# Tuning a nanobody against a FadR/GntR family regulator

The target is a FadR/GntR family transcriptional regulator from Burkholderiales, possibly just one domain of it.

Target sequence: MAFPRLHTPPTLTDTVAKQLLAEIDAGRVLPGEKLPTETRLAEQFGVSRTVIREAVSRLRQDGIVEARQGSGVFVTGQGGERALRIDAAELS

Starting nanobody, numbered sequentially rather than by an antibody scheme: QVQLQESGGGLVQAGGSLRLSCAASGSDISGYGAGWYRQAPGKQREFVAISLAGDTFYAGSVKGRFTISRDNAKNTVYLQMNSLEPEDTAVYYCNVMNILGPYWGQGTQVTVSA

Predicted complex (target, then binder):
Amino acid sequence: MAFPRLHTPPTLTDTVAKQLLAEIDAGRVLPGEKLPTETRLAEQFGVSRTVIREAVSRLRQDGIVEARQGSGVFVTGQGGERALRIDAAELS
Amino acid sequence: QVQLQESGGGLVQAGGSLRLSCAASGSDISGYGAGWYRQAPGKQREFVAISLAGDTFYAGSVKGRFTISRDNAKNTVYLQMNSLEPEDTAVYYCNVMNILGPYWGQGTQVTVSA
């Protein structure tokens, strides 16, 4: 039996993830640029580092950002319709 | 540069209401997160309310009594405080936030007498 995804109340983690995506879509962090650290984001949004970590993890699962070991978390070219076009233009 | 100017604090009796305003200048804040925090004497600053990405969240102690809202045409964030209790006495701080940083107001005093 397949369960349809019901609308659930937003958690703070869900909401922070939406806000970060909106920041990326608005171009405040461009593809290839680094996100602020988890500590800095926690201070900026007034939430715990755990909430930030989970929100960033969701963006990473969706391909919006990627972790680069020892260097931080970076915006990919997969940030939406515009990012998909950039990826297609860069294919050899 | 966002500058925030808070107003609407004061003295009120228990059971009363106040509306705090937080007027922003320097940038349009319609795409920012917005929040209210408070700090009572001798206590840590605590979360009161946040409006972020179209959702609102409240501390349990104020849920159902306080409402955060915005008027984007006036570049202003509000906190409507109803059914005030002496335990709500604190300095209330507005902030707005995006990925570039938080921006804080100076705070406004709210005093609720028994």

Every structure and binding effect described here is a computational prediction, not a measurement.

## 1. Leu52Glu

The starting nanobody is the first template, the design that a mutant is built on and compared with. Its Leu52, in CDR2, rests against the target's helical residues Thr15, Val16, Gln19 and Phe45. This mutant swaps it for glutamate.

By the model, the mutant is less likely to bind, so the template stays. No reliable pose emerges from which to read new contacts. The likely problem is that a carboxylate must shed water to sit beside valine and phenylalanine, which offer it little in return.

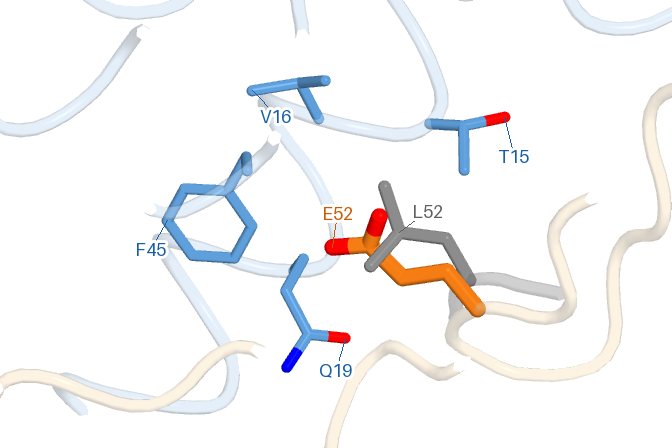
Leu52Glu laid onto the template's pose, with the old side chain in gray, the new one in orange, and target residues Thr15, Val16, Gln19 and Phe45 in blue. Dashes in these pictures mark polar contacts in a single prediction; the discussion ignores those that don't recur across predictions.

## 2. Phe57Leu

Also in CDR2, Phe57 lies against the target's Thr11, Leu12 and Thr15, where a loop runs into a helix. Leucine replaces it with a smaller, branched hydrophobic group.

The mutant ranks lower and is dropped. The model cannot place it with confidence, so any explanation is tentative, but hydrophobicity alone seems insufficient here. The broad, flat face of the ring may matter.

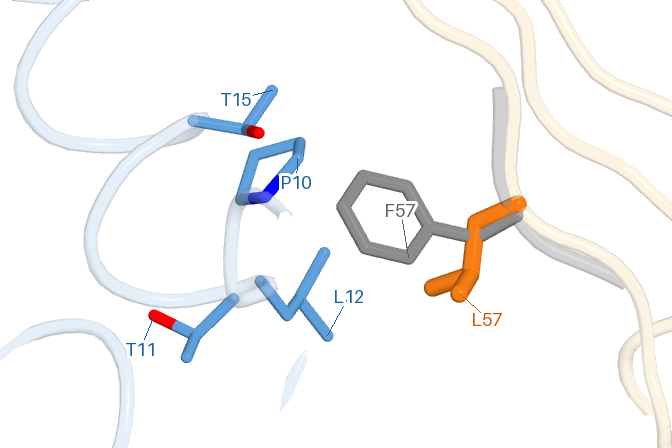
Phe57Leu laid onto the template's pose, beside target residues Pro10, Thr11, Leu12 and Thr15.

## 3. Leu100Tyr

The binder's Leu100, in CDR3, only grazes the target's Arg28 and Gln44. The swap introduces tyrosine, a ring tipped with a hydroxyl.

The modelled interface improves, and this mutant becomes the template. Tyr100 forms a hydrogen bond to the backbone of the target's Arg28. Next door, the binder's Ile99 gains contact with target Phe45 but loses its backbone hydrogen bond to target Glu23. The new contacts plausibly outweigh that loss.

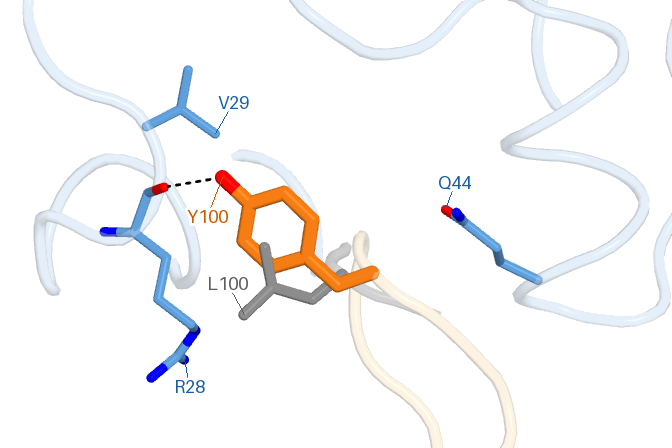
Leu100Tyr with target residues Arg28, Val29 and Gln44.

## 4. Met97Phe

Met97, in the binder's CDR3, leans on the target's Phe45. Here its flexible chain gives way to phenylalanine.

This swap is predicted to stabilize the complex and is carried forward. Phe97 touches both Gln44 and Phe45 of the target, and the binder's Ile99 recovers its backbone hydrogen bond to target Glu23. A rigid ring probably covers this patch more fully than methionine, with less freedom of motion to give up.

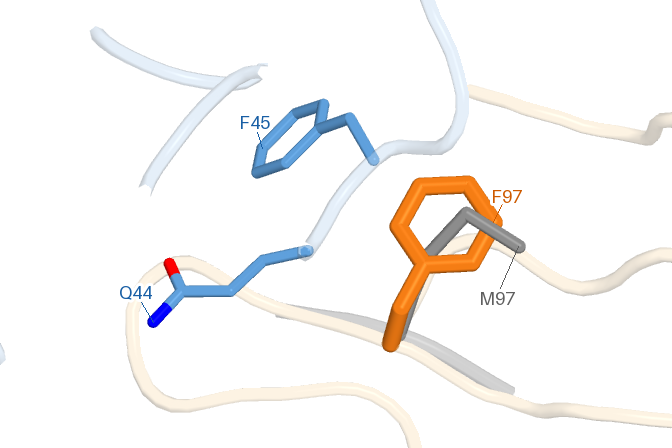
Met97Phe with target residues Gln44 and Phe45.

## 5. Asn98Asp

The next CDR3 residue, Asn98, makes only light contact with the target's Glu23, Arg28, Gln44 and Phe45. Aspartate keeps nearly the same shape and adds a negative charge.

The mutant comes out behind in the prediction, so Asn98 stays. Asp98 forms a salt bridge with target Arg28 but also sits close to the negative Glu23. Repulsion and the cost of stripping water from the charge probably exceed the gain. A new charge answers to all of its neighbours.

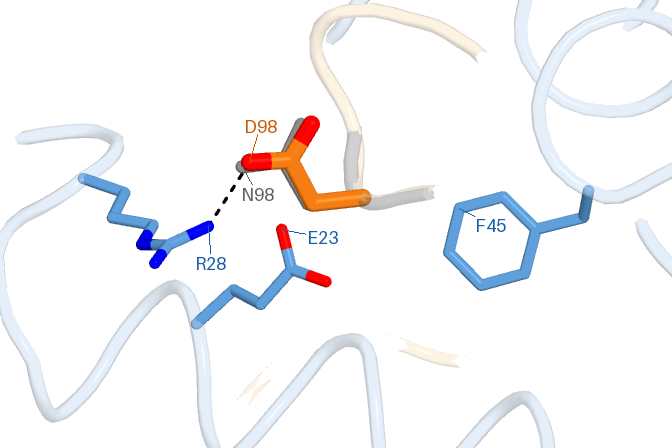
Asn98Asp with target residues Glu23, Arg28 and Phe45.

## 6. Phe57Trp

Back in CDR2, the Phe57 ring that covers target Thr11, Leu12 and Thr15 is enlarged to tryptophan.

The modelled interface deteriorates, and the template is unchanged. Trp57 still meets Thr11 and Leu12 and reaches the target's Pro10, but it loses Thr15. The larger ring appears to sit away from the helix and toward the loop. Together with the leucine result, this suggests that the site is particular about shape.

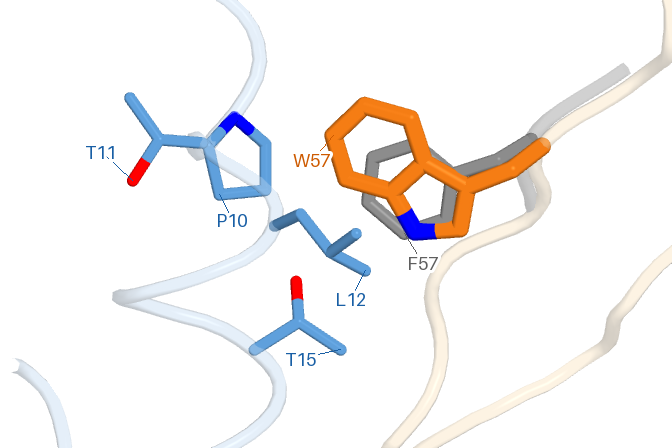
Phe57Trp with target residues Pro10, Thr11, Leu12 and Thr15.

## 7. Phe97Gln

The template's Phe97 sits against the target's Gln44 and Phe45. This mutant puts a polar, flexible glutamine there.

It ranks far lower and is discarded. The model finds no dependable arrangement for the complex, so the new contacts are unknown. An amide is presumably a poor substitute for a nonpolar ring beside target Phe45.

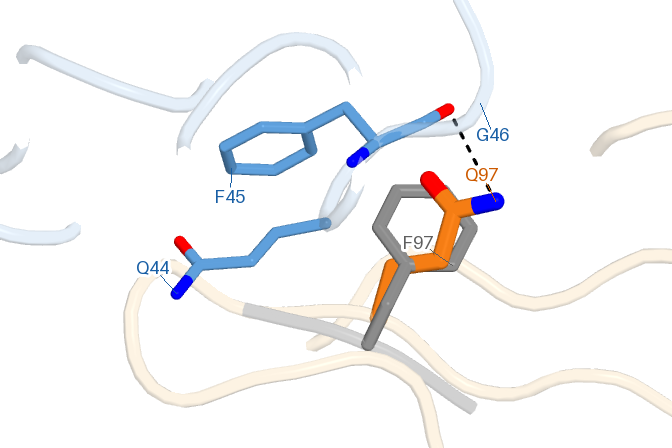
Phe97Gln with target residues Gln44, Phe45 and Gly46.

## 8. Phe57Arg

Arginine, long and positively charged, takes the place of the binder's Phe57 over target Thr11, Leu12 and Thr15.

The swap is predicted to destabilize the complex severely, and Phe57 is retained. Arg57 hydrogen-bonds to the backbone of target Pro10 and Thr11 and still touches Leu12, but no longer Thr15. Elsewhere, the binder's Asp55 loses its salt bridge to target Lys18, and its Ile99 loses the backbone hydrogen bond to target Glu23. The new polar contacts seem unable to repay the lost ring and this wider disturbance.

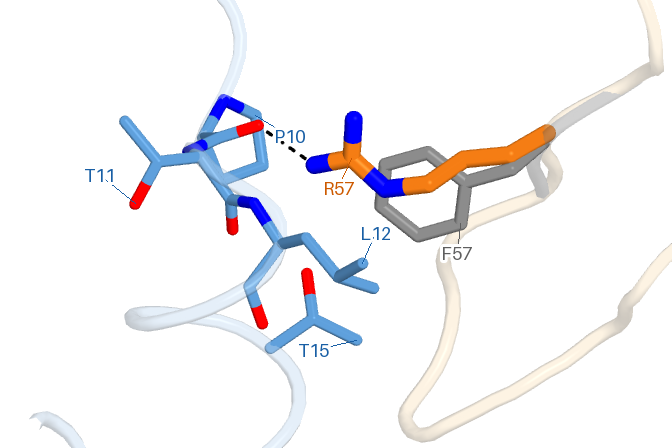
Phe57Arg with target residues Pro10, Thr11, Leu12 and Thr15.

## 9. Gly31Tyr and Pro102Val

Gly31, in the binder's CDR1, hydrogen-bonds through its backbone to the target's Gln19. Pro102, in CDR3, rests on the target's Gln44. They become tyrosine and valine, respectively.

The double mutant is more likely to bind, by the model, and takes over as the template. Tyr31 keeps the backbone bond to Gln19, and Val102 keeps the contact with Gln44. The changes show up around them in CDR3: Gly101 gains a backbone hydrogen bond to target Gln44, and Tyr100 picks up target Val29. Meanwhile, the binder's Ile99 and Tyr100 stop nestling against target Arg28, and Ile99 loses its bond to target Glu23.

Removing proline's constraint may let CDR3 settle differently, while replacing glycine may stiffen CDR1. Because the swaps arrive together, neither can be given the credit.

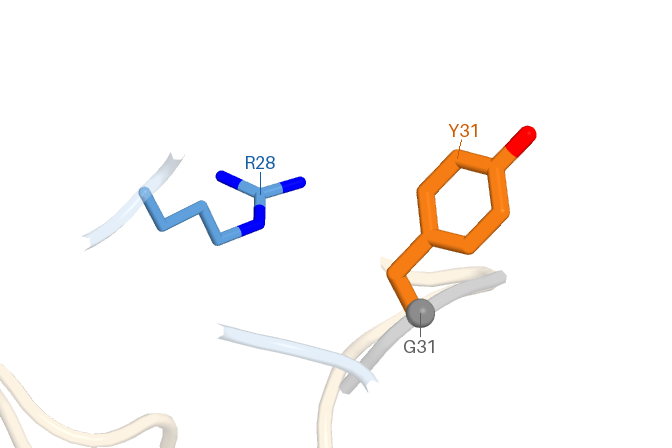
Gly31Tyr with target residue Arg28.

## 10. Phe97Asn

The binder's Phe97, which contacts target Gln44 and Phe45, is swapped for the short amide of asparagine.

This mutant falls far behind in the prediction and is set aside. Asn97 touches the same target residues, so the identity of its neighbours does not explain the drop. As with glutamine, a polar group probably makes a poor cover for the target's Phe45 ring.

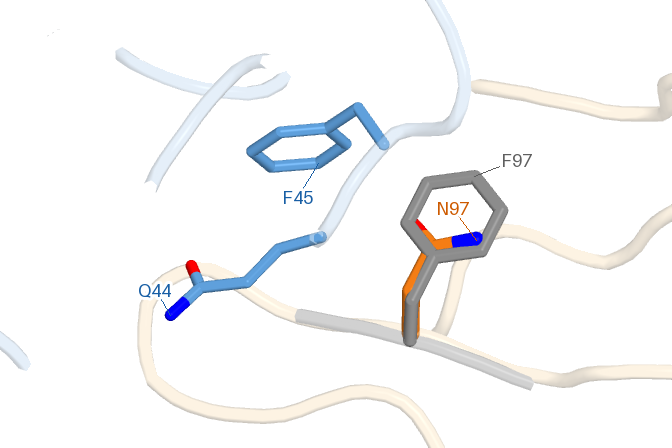
Phe97Asn with target residues Gln44 and Phe45.

## 11. Phe57Asn

Asparagine now goes into CDR2, replacing Phe57 on the target's Thr11, Leu12 and Thr15.

The modelled interface deteriorates sharply, leaving the template as it is. Asn57 makes a hydrogen bond to the backbone of target Pro10 but gives up the ring's close contacts. That is probably a poor trade, since water could satisfy the backbone about as well.

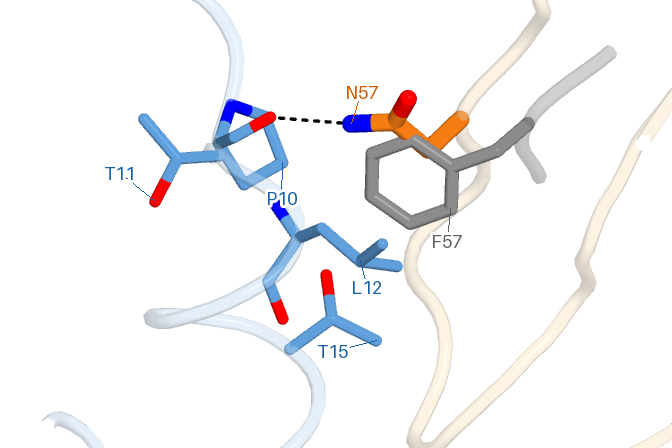
Phe57Asn with target residues Pro10, Thr11, Leu12 and Thr15.

## 12. Tyr31Glu and Phe57Gln

The binder's Tyr31 holds target Gln19 by a backbone hydrogen bond, and its Phe57 spans target Thr11, Leu12 and Thr15. This mutant carries glutamate at 31 and glutamine at 57.

By the model, it is much less likely to bind, and neither swap is kept. Glu31 preserves the Gln19 bond and adds a salt bridge to target Arg28. Gln57 bonds to the backbone of target Pro10 and keeps only Leu12 of the ring's partners. In CDR3, Ile99 regains its bond to target Glu23, and Tyr100 again lies against target Arg28.

Given the earlier swaps at 57, losing the ring is the likelier cause, but the effect of Glu31 cannot be separated out.

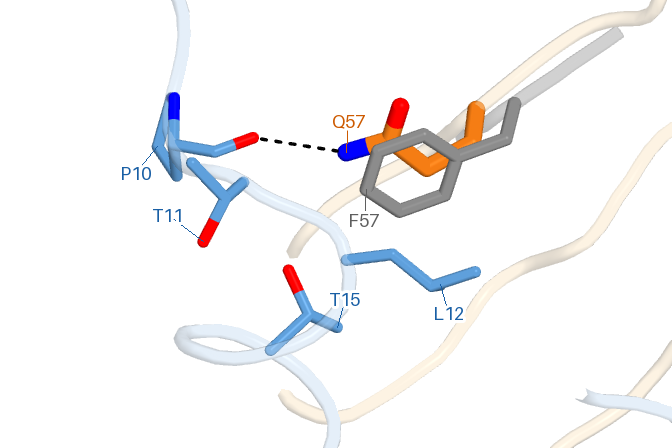
Phe57Gln with target residues Pro10, Thr11, Leu12 and Thr15.

## 13. Tyr100Leu

In the current template, Tyr100 hydrogen-bonds to the backbone of target Arg28 and lies against target Val29 and Pro36. The swap restores the starting leucine.

The mutant ranks higher and becomes the template. Leu100 itself just brushes target Arg28 and Gln44, but its neighbours gain. The binder's Asn98 forms a backbone hydrogen bond to target Gln44 as Gly101 loses its own, and Ile99 recovers both its backbone bond to target Glu23 and its contact with target Arg28.

Tyrosine was favored here in mutant 3, before positions 31, 97 and 102 changed. The preferred residue at 100 therefore seems to depend on how the rest of the loop sits.

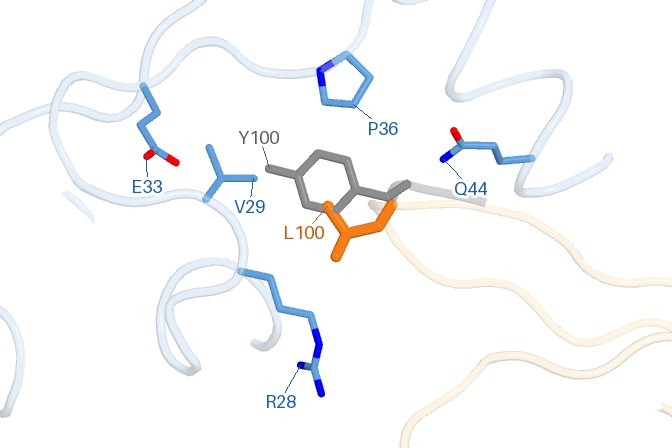
Tyr100Leu with target residues Arg28, Val29, Glu33, Pro36 and Gln44.

## 14. Phe97Gly

Glycine removes the side chain of the binder's Phe97, which lies on target Gln44 and Phe45.

The swap is predicted to destabilize the complex greatly and is not adopted. Gly97 hardly reaches either residue. The binder's framework residue Tyr37 gains a hydrogen bond to the backbone of target Gly46, but this apparently cannot offset the missing ring. Glycine may also loosen the base of CDR3.

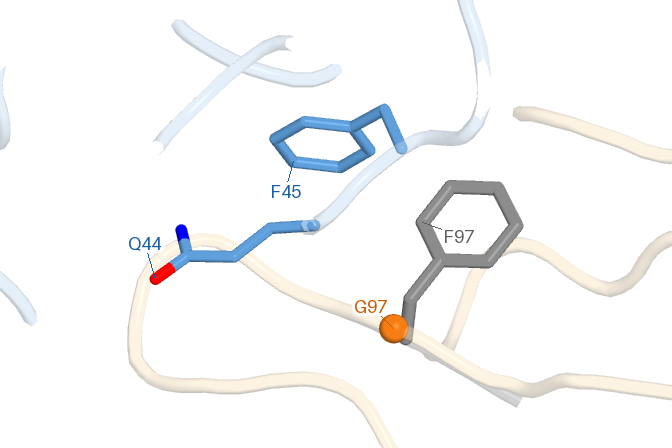
Phe97Gly with target residues Gln44 and Phe45.

## 15. Phe97Met

The binder's Phe97, still against target Gln44 and Phe45, is returned to the starting methionine.

The mutant comes out behind in the prediction, so phenylalanine remains. Met97 touches both target residues, and the setback is milder than those with glutamine, asparagine or glycine. In agreement with mutant 4, nonpolar bulk appears to do part of the job, while a rigid ring does it better.

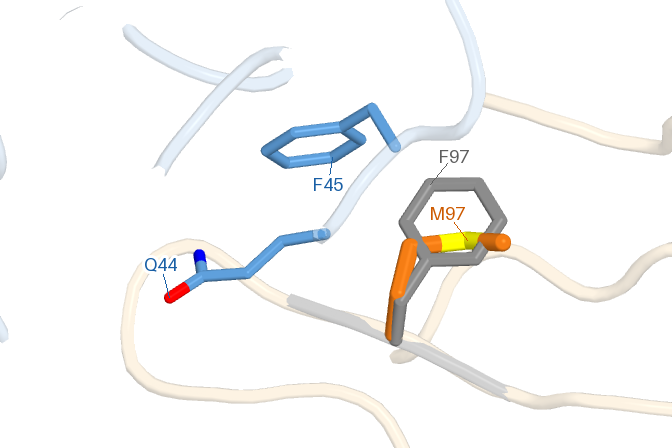
Phe97Met with target residues Gln44 and Phe45.

## 16. Phe57His and Phe97Gly

The binder's Phe57, on target Thr11, Leu12 and Thr15, becomes histidine. Its Phe97, on target Gln44 and Phe45, becomes glycine.

This mutant ranks far lower, and the template stands. His57 keeps the old ring's partners and adds a hydrogen bond to Thr15. Gly97 again makes scant contact, while the binder's Tyr37 touches target Gly46 and bonds to its backbone. Phe97Gly alone causes a large drop in mutant 14, so this result says little about histidine at 57.

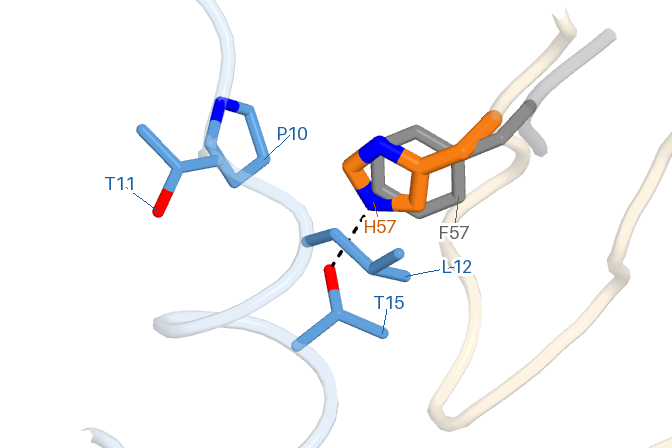
Phe57His with target residues Pro10, Thr11, Leu12 and Thr15.

## What this target wants from a binder

The best design overall is mutant 13, which carries Gly31Tyr, Met97Phe and Pro102Val. It ranks far higher than the starting nanobody, and its interface is predicted with confidence.

Final sequence: QVQLQESGGGLVQAGGSLRLSCAASGSDISYYGAGWYRQAPGKQREFVAISLAGDTFYAGSVKGRFTISRDNAKNTVYLQMNSLEPEDTAVYYCNVFNILGVYWGQGTQVTVSA

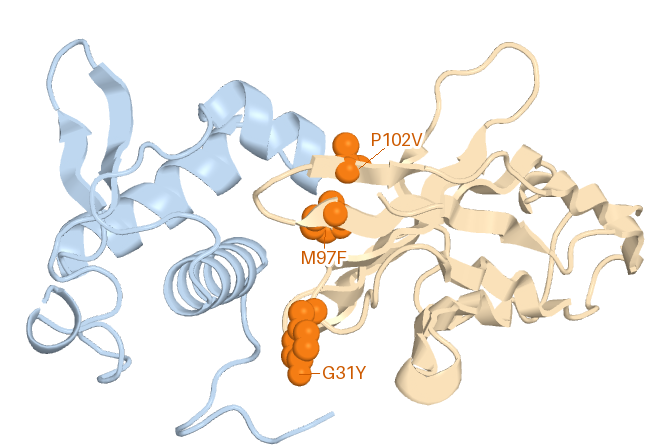
The whole final complex, with the target in pale blue, the binder in pale orange, and the side chains that differ from the start as orange spheres.

The predictions favor phenylalanine at binder position 57, over target Thr11, Leu12 and Thr15, and at 97, against target Gln44 and Phe45. They also prefer leucine to glutamate at 52, beside target Val16 and Phe45.

Other contacts complete the modelled interface, though no swap tests them directly. In CDR2, Ala53 meets target Lys18 and Gln19, while Asp55 hydrogen-bonds to target Thr15 and forms a salt bridge with Lys18. In CDR3, the hydrophobic Ile99 nestles among target Leu20, Glu23, Arg28, Val29 and Pro36, and its backbone bonds to Glu23 and Gln44.

At the binder's position 98, the model prefers neutral asparagine to aspartate. It favors Tyr31 and Val102 as a pair, and with them in place, leucine over tyrosine at 100.

The predictions argue against a negative charge at 52 or 98, an amide or glycine at 97, and leucine, tryptophan, arginine or asparagine at 57. Above all, they disfavor trading a well-fitted ring for an extra hydrogen bond.